# Reading an antibody interface with diphthamide biosynthesis protein 3

The starting design is an antibody Fv whose heavy and light chains meet over a short stretch of its target, diphthamide biosynthesis protein 3. Every structure and binding outcome here is predicted, not measured.

Target sequence: MAVFHDEVEIEDFQYDDSDSYFYPRPCGDNFCITKEDLENGEDVATCPSCSLIIKVIYDKDQFMCGGTVPAPSTNKELNAEEC

Starting design: VH: EVQLVQSGAEVKKPGSSVKVSCKASGGNFSKSYISWVRQAPGQGLEWMGGIIIFLQKPNYAQKFQGRVTITADESTSTAYMELSSLRSEDTAVYYCARIEDGGDELHISWGQGTLVTVSS VL: NFMLTQPHSVSESPGKTVTISCTRSSGSINPNYLYWYQQRPGSAPTTVIYRGDQRPSGVPDRFSGSIDSSSNSASLTISGLKTEDEADYYCQSLDAYTSIFVFGGGTKLTVL

Predicted starting complex, target first:
């Protein structure tokens, strides 16, 4: 049974040019989930350097109708990273 | 080149507070984690806490929870650490350190240090 | 939380090789969150190894890092010792779950 490190609203992620959402960590890594994953109903963001996962909170019904997830909670640009 | 420049040395009385600044240049400040580390005379390095700049989300070592406040101002690229209820054992050099993923290299840069002396 | 244990001091002659250990007390050591710092007397620390075995630009290749999962430890190895390598060395790691950073106690390297 999966144990989530945290549950985070999609609005708190940064969206980048590679159609990915990032949630930063103190070590410089990011939890990552793609736009395609969200469109497919996925709600798990993963860290490339460890086994931690976080649950992504978003409105799946609203997402299906509009096909769009909310913009990031800040206006700052995030450097793109591959997930 | 990334540089971190800290505010000058301070002499404080027990029970007061100190606020140390750490101004960053170069790199992308918003993508950084700014860590605060202290070193008492003749002692090792001790992590106090830090802040994820993008999220404005600080985290603290349990030892300092309730006494330390870490903030950042993106418009001036400056992080701050405030330590309250100072005691003589808080006499130390206080460092900021910046962690930034540059893609091909993880950059960990250190400020020059700020001596805080707490004497009665 | 966990502790990182380092020898208090090590010494060796110029031109020789020294290894400084850093052992994690609980939980598995994660190379992605293992860092080494050099601090010369009176100076701020500088980073000599990140992510277990990676050297920042400008750090000589005689500095190397390694991880031994079976002993749950990291090592900093300095070959071709120079007098300027005389410094305190600290390892640091992060608890991935709590995001708490921990320093080792530090090791004083004396170059005889």
């Amino acid at each position: 049974m999966a144990v989530f490190h945290d549950e985070v609203e999609i609005e708190d992620f940064q969206y980048d040019d590679s159609d990915s959402y990032f949630y930063p960590r103190p070590c410089g890594d990011n939890f990552c989930i793609t736009k395609e994953d969200l469109e497919n109903g996925e709600d798990v963001a993963t860290c490339p350097s460890c086994s931690l996962i976080i649950k992504v909170i978003y409105d799946k019904d609203q997402f299906m109708c509009g096909g769009t997830v909310p913009a990031p909670s800040t206006n700052k640009e995030l450097n793109a990273e591959e997930c | 080149e990334v540089q971190l420049v800290q505010s000058g040395a301070e002499v404080k009385k027990p029970g007061s507070s100190v606020k140390v600044s750490c101004k960053a240049s170069g790199g992308n400040f918003s993508k950084s984690y700014i860590s605060w580390v202290r070193q008492a005379p003749g002692q090792g390095l001790e992590w106090m806490g830090g802040i994820i700049i993008f999220l404005q989300k600080p985290n603290y070592a349990q030892k300092f929870q309730g006494r330390v406040t870490i903030t950042a101002d993106e418009s001036t690229s400056t992080a701050y650490m405030e330590l309250s209820s100072l005691r003589s054992e808080d006499t130390a050099v206080y460092y900021c350190a910046r962690i930034e993923d540059g893609g091909d290299e993880l950059h960990i840069s250190w400020g020059q240090g700020t001596l805080v002396t707490v004497s009665s | 939380n966990f502790m990182l244990t380092q020898p208090h001091s090590v010494s060796e002659s110029p031109g020789k090789t020294v290894t400084i250990s850093c052992t994690r007390s609980s939980g598995s050591i994660n190379p992605n969150y293992l860092y080494w710092y050099q601090q010369r007397p009176g100076s701020a620390p500088t980073t000599v190894i990140y992510r277990g075995d990676q050297r920042p630009s400008g750090v000589p290749d005689r500095f190397s890092g390694s991880i031994d999962s079976s002993s749950n430890s990291a090592s900093l190895t300095i070959s071709g010792l120079k007098t300027e390598d005389e410094a305190d060395y600290y390892c640091q790691s992060l608890d991935a779950y709590t995001s708490i950073f921990v320093f080792g106690g530090g090791t004083k390297l004396t170059v005889l």

Numbering runs sequentially along each chain, and antibody residues are marked heavy or light. Target Pro26 sits among heavy Tyr33, heavy Ile52, light Ser99 and light Phe101. On one flank, heavy Phe54 and Leu55 cover target Pro24. On the other, the first light-chain loop hydrogen-bonds to target Ser49, while light Arg51 pairs with target Asp29.

Each trial makes one change to the baseline, the best design so far.

## 1. Does heavy aspartate 101 to lysine enhance binding?

Yes, it enhances predicted binding. The aspartate sits near target Glu81, putting two negative charges together. Lysine instead rests against target Gly28 and forms a salt bridge with Asp29, apparently trading repulsion for attraction. The change joins the baseline.

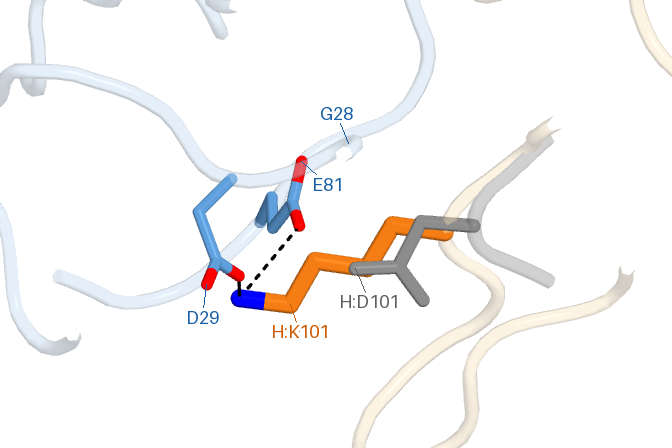
Heavy aspartate 101 (gray) to lysine (orange), with target Gly28, Asp29 and Glu81 in blue. In every panel, a dashed line is a polar contact in that particular model; the discussion ignores those that don't recur across predictions.

## 2. What does heavy lysine 31 to leucine mean for target engagement?

Weaker engagement is predicted, so lysine stays. Lysine lies against target Leu78, whereas leucine meets Gln14. Heavy Phe54 and Glu74 both lose target Lys76, and new contacts, heavy Phe54 with target Asp12 and heavy Lys57 with target Asp6, seemingly fail to compensate.

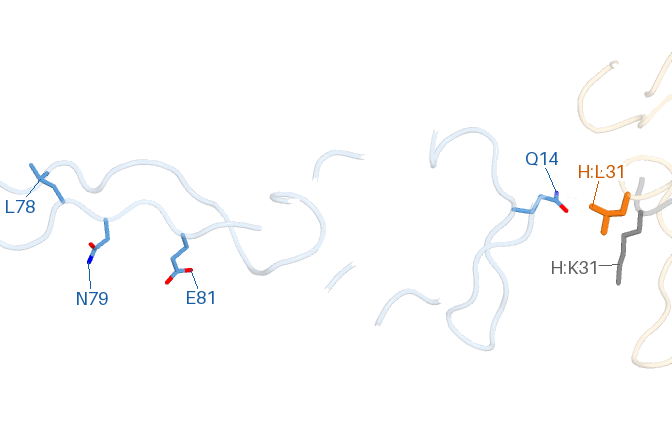
Heavy lysine 31 to leucine, with target Gln14 and Leu78.

## 3. Does heavy lysine 101 to leucine make a weaker or stronger partner?

Far weaker, the prediction says, and lysine is kept. Leucine cannot replace the salt bridge to target Asp29, a plausible cause of the drop. The variant has no reliable modelled placement, however, so its contacts are unknown.

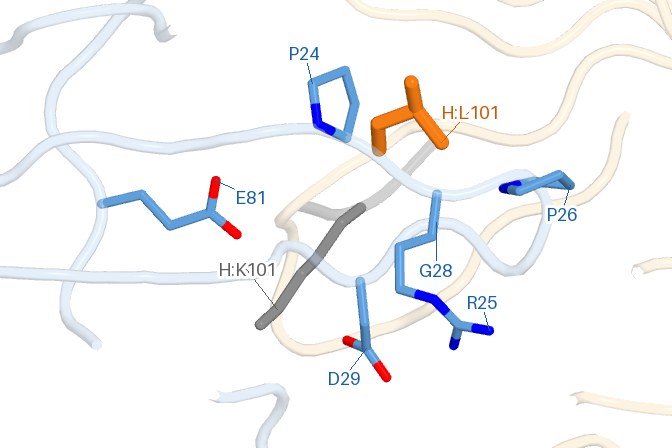
Heavy lysine 101 to leucine, overlaid on the earlier design's pose, with target Gly28 and Asp29.

## 4. Which binds more strongly, light asparagine 30 to phenylalanine or the baseline?

The baseline is predicted to bind more strongly, and it stands. Asparagine hydrogen-bonds to the backbone of target Ser49, which a phenylalanine side chain cannot do. That may explain the loss, though how this variant sits is uncertain.

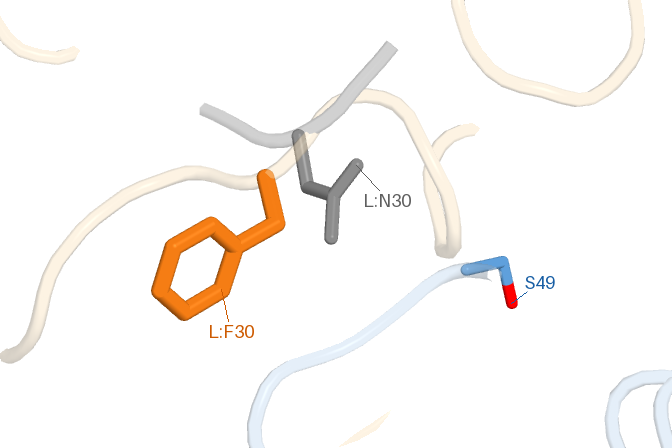
Light asparagine 30 to phenylalanine, with target Ser49.

## 5. Heavy lysine 31 to asparagine: good idea or bad?

Neither, really: predicted binding holds about steady, and lysine stays. Asparagine gives up target Leu78 and only grazes Gln14 and Glu77. Since leucine fares worse here, being polar may matter more than reaching target Leu78.

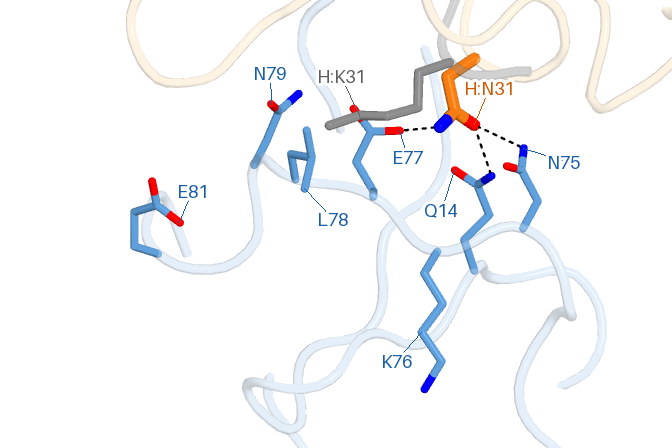
Heavy lysine 31 to asparagine, with target Gln14, Glu77 and Leu78.

## 6. With heavy leucine 55 to phenylalanine, is binding tightened or loosened?

Greatly loosened in the prediction, so leucine remains. It fits against target Tyr23 and Pro24, where a larger, rigid ring may be hard to accommodate. No dependable arrangement of the variant emerges to confirm this.

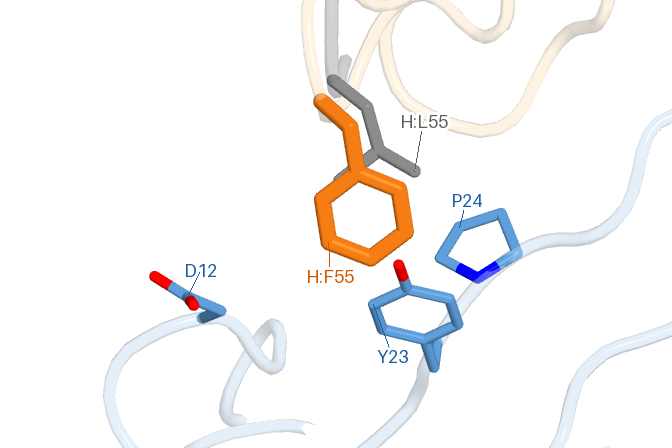
Heavy leucine 55 to phenylalanine, with target Asp12, Tyr23 and Pro24.

## 7. Does light serine 99 to glutamate improve binding?

Yes, modelled binding improves. Glutamate keeps serine's contact with target Pro26 and adds a salt bridge to Arg25. Its extra length and negative charge seem well matched to that arginine, and the change is carried forward.

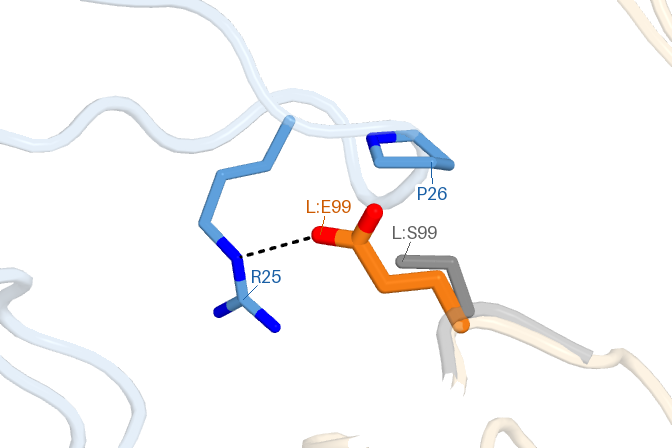
Light serine 99 to glutamate, with target Arg25 and Pro26.

## 8. How does heavy leucine 106 to methionine affect engagement?

Engagement is expected to weaken, and the baseline keeps leucine. Leucine contacts target Gly28, while methionine reaches both Gly28 and Cys27. The contacts alone do not explain the decline.

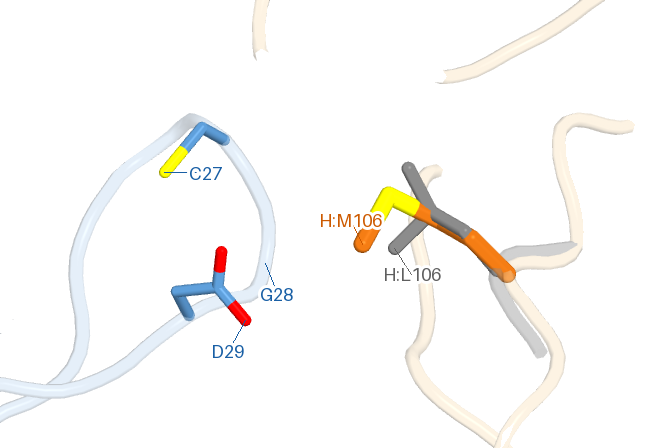
Heavy leucine 106 to methionine, with the old binder overlaid on the new pose beside target Cys27 and Gly28.

## 9. Is the light leucine 94 to methionine variant a weaker or stronger partner?

Stronger, according to the prediction, and it becomes the baseline. Both side chains lie against target Cys27, but with methionine, light Tyr33 gains a hydrogen bond to the backbone of target Ser49. Perhaps the flexible, unbranched side chain lets the neighboring loop settle more closely.

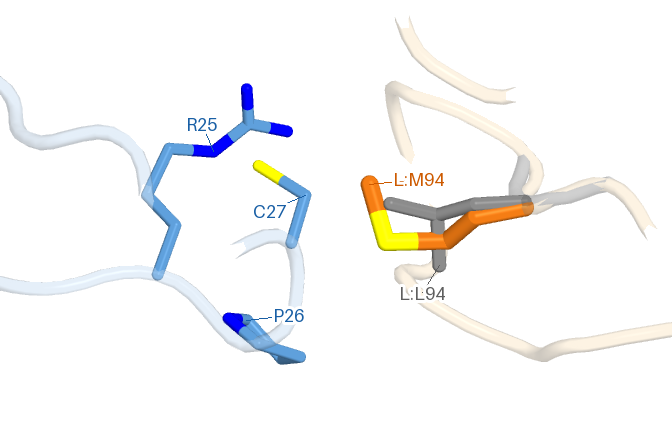
Light leucine 94 to methionine, with the old binder overlaid on the new pose beside target Arg25, Pro26 and Cys27.

## 10. Heavy leucine 55 to tyrosine versus the baseline: which binds more strongly?

The baseline leads in predicted binding and is retained. Tyrosine keeps leucine's contacts with target Tyr23 and Pro24 and hydrogen-bonds to the Asp12 backbone. But heavy Phe54 loses target Phe13 and Pro24, and light Tyr33 loses its bond to the target Ser49 backbone. As with phenylalanine, a ring here may be too bulky.

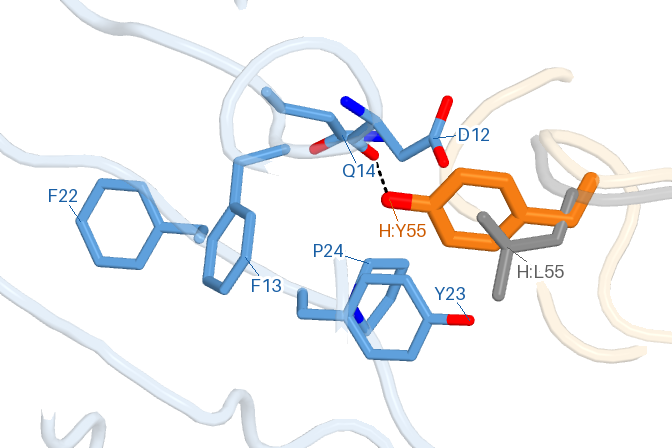
Heavy leucine 55 to tyrosine, with target Asp12, Phe13, Tyr23 and Pro24.

## 11. Is heavy isoleucine 52 to phenylalanine a good or bad idea?

A bad one: computed binding drops sharply, so isoleucine stays. Isoleucine spans target Pro24, Arg25 and Pro26, while phenylalanine holds only Pro24. Light Asn32 and Tyr33 also lose their bonds to the target Ser49 backbone, and that tyrosine leaves target Cys50. A poor fit here seems to unsettle both chains.

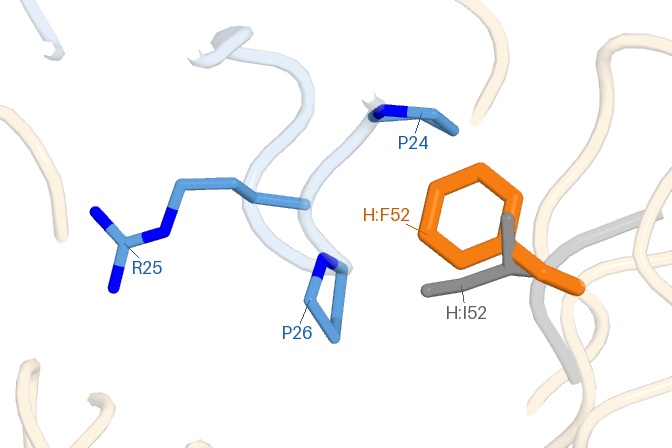
Heavy isoleucine 52 to phenylalanine, with target Pro24, Arg25 and Pro26.

## 12. Does light asparagine 30 to tyrosine tighten or loosen binding?

It loosens binding, by the look of the prediction, and is dropped. Tyrosine merely brushes target Ser49, losing asparagine's bond to its backbone, and light Asn32 and Tyr33 lose theirs too. Together with the phenylalanine result, this suggests that a small polar residue supports the loop's hydrogen-bond network.

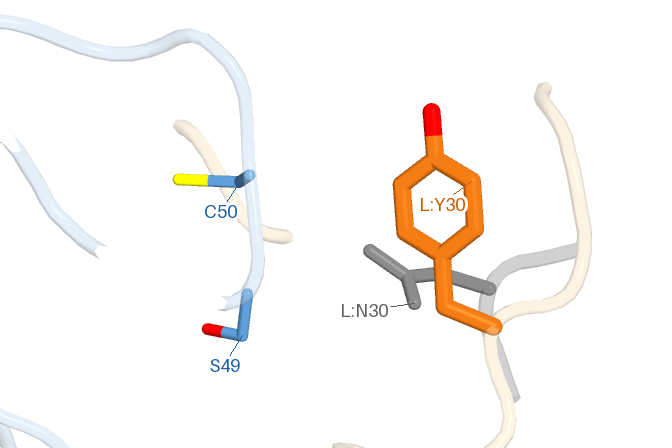
Light asparagine 30 to tyrosine, with target Ser49 and Cys50.

## 13. Does light phenylalanine 101 to threonine enhance binding?

No, it greatly reduces predicted binding, and phenylalanine remains. The ring rests against target Pro26, whereas threonine makes no lasting target contact. Light Met94 picks up that proline, but light Tyr33 loses its bond to the target Ser49 backbone. Aromatic rings pair well with proline, and methionine appears unable to stand in.

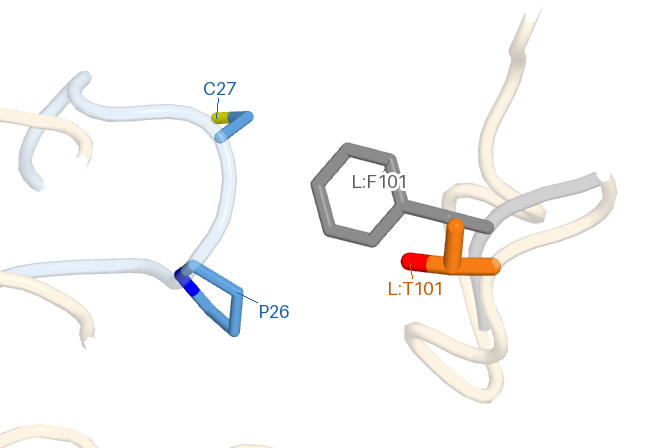
Light phenylalanine 101 to threonine, with target Pro26 and Cys27.

## 14. What is the consequence of heavy isoleucine 99 to histidine for engagement?

Modelled engagement is weaker, leaving the baseline unchanged. Isoleucine skims target Pro26, Cys27 and Gly28, while histidine skims only Pro26. Light Tyr33 again loses its bond to the target Ser49 backbone, so even a lightly touching residue may help shape the interface.

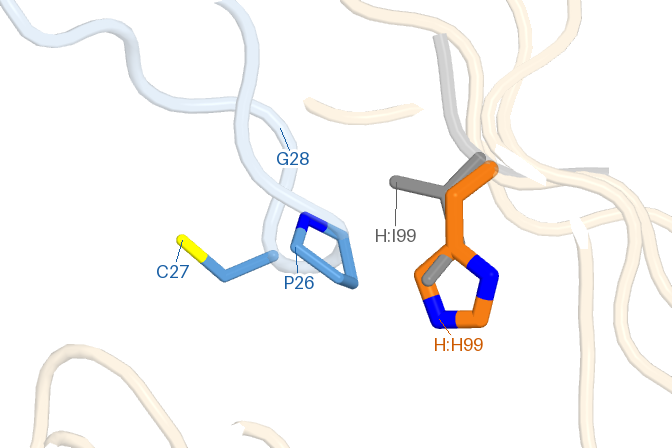
Heavy isoleucine 99 to histidine, with target Pro26, Cys27 and Gly28.

## 15. Does heavy glycine 102 to aspartate give a weaker or stronger partner?

Apparently neither: predicted binding is about the same, and glycine is kept. Neither residue touches the target consistently, which probably explains the tolerance.

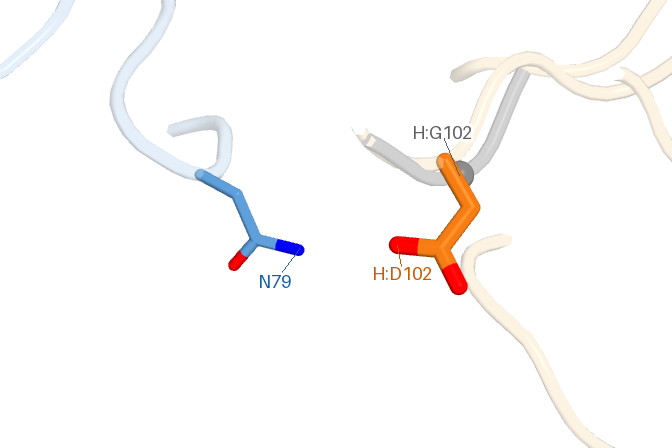
Heavy glycine 102 to aspartate, with target Asn79.

## The final design and what the target wants

The best design combines heavy aspartate 101 to lysine, light serine 99 to glutamate and light leucine 94 to methionine. Its predicted binding is far better than the start's, with moderate confidence in the modelled interface.

Final design: VH: EVQLVQSGAEVKKPGSSVKVSCKASGGNFSKSYISWVRQAPGQGLEWMGGIIIFLQKPNYAQKFQGRVTITADESTSTAYMELSSLRSEDTAVYYCARIEKGGDELHISWGQGTLVTVSS VL: NFMLTQPHSVSESPGKTVTISCTRSSGSINPNYLYWYQQRPGSAPTTVIYRGDQRPSGVPDRFSGSIDSSSNSASLTISGLKTEDEADYYCQSMDAYTEIFVFGGGTKLTVL

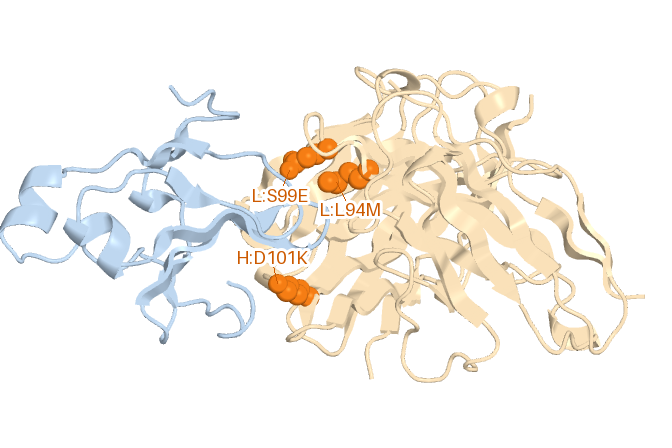
The final complex, with the target pale blue, the binder pale orange and side chains that differ from the start as orange spheres.

The predictions favor a close, largely nonpolar fit around target Tyr23 to Cys27. That means aromatic rings at light 101 and heavy 33, branched aliphatic side chains at heavy 52, 55 and 99, and methionine at light 94. Around this core they favor complementary charges, positive at heavy 101 for target Asp29 and negative at light 99 for target Arg25. They also favor hydrogen bonds from light Asn30, Asn32 and Tyr33 to the target Ser49 backbone.

The changes to avoid, by these predictions, are rings at heavy 52, 55 or 99 or at light 30, leucine at heavy 31 or 101, methionine at heavy 106, and a small polar residue at light 101. An added contact seems to be worth little if it disturbs the fit around the target's prolines or the hydrogen bonds to its Ser49.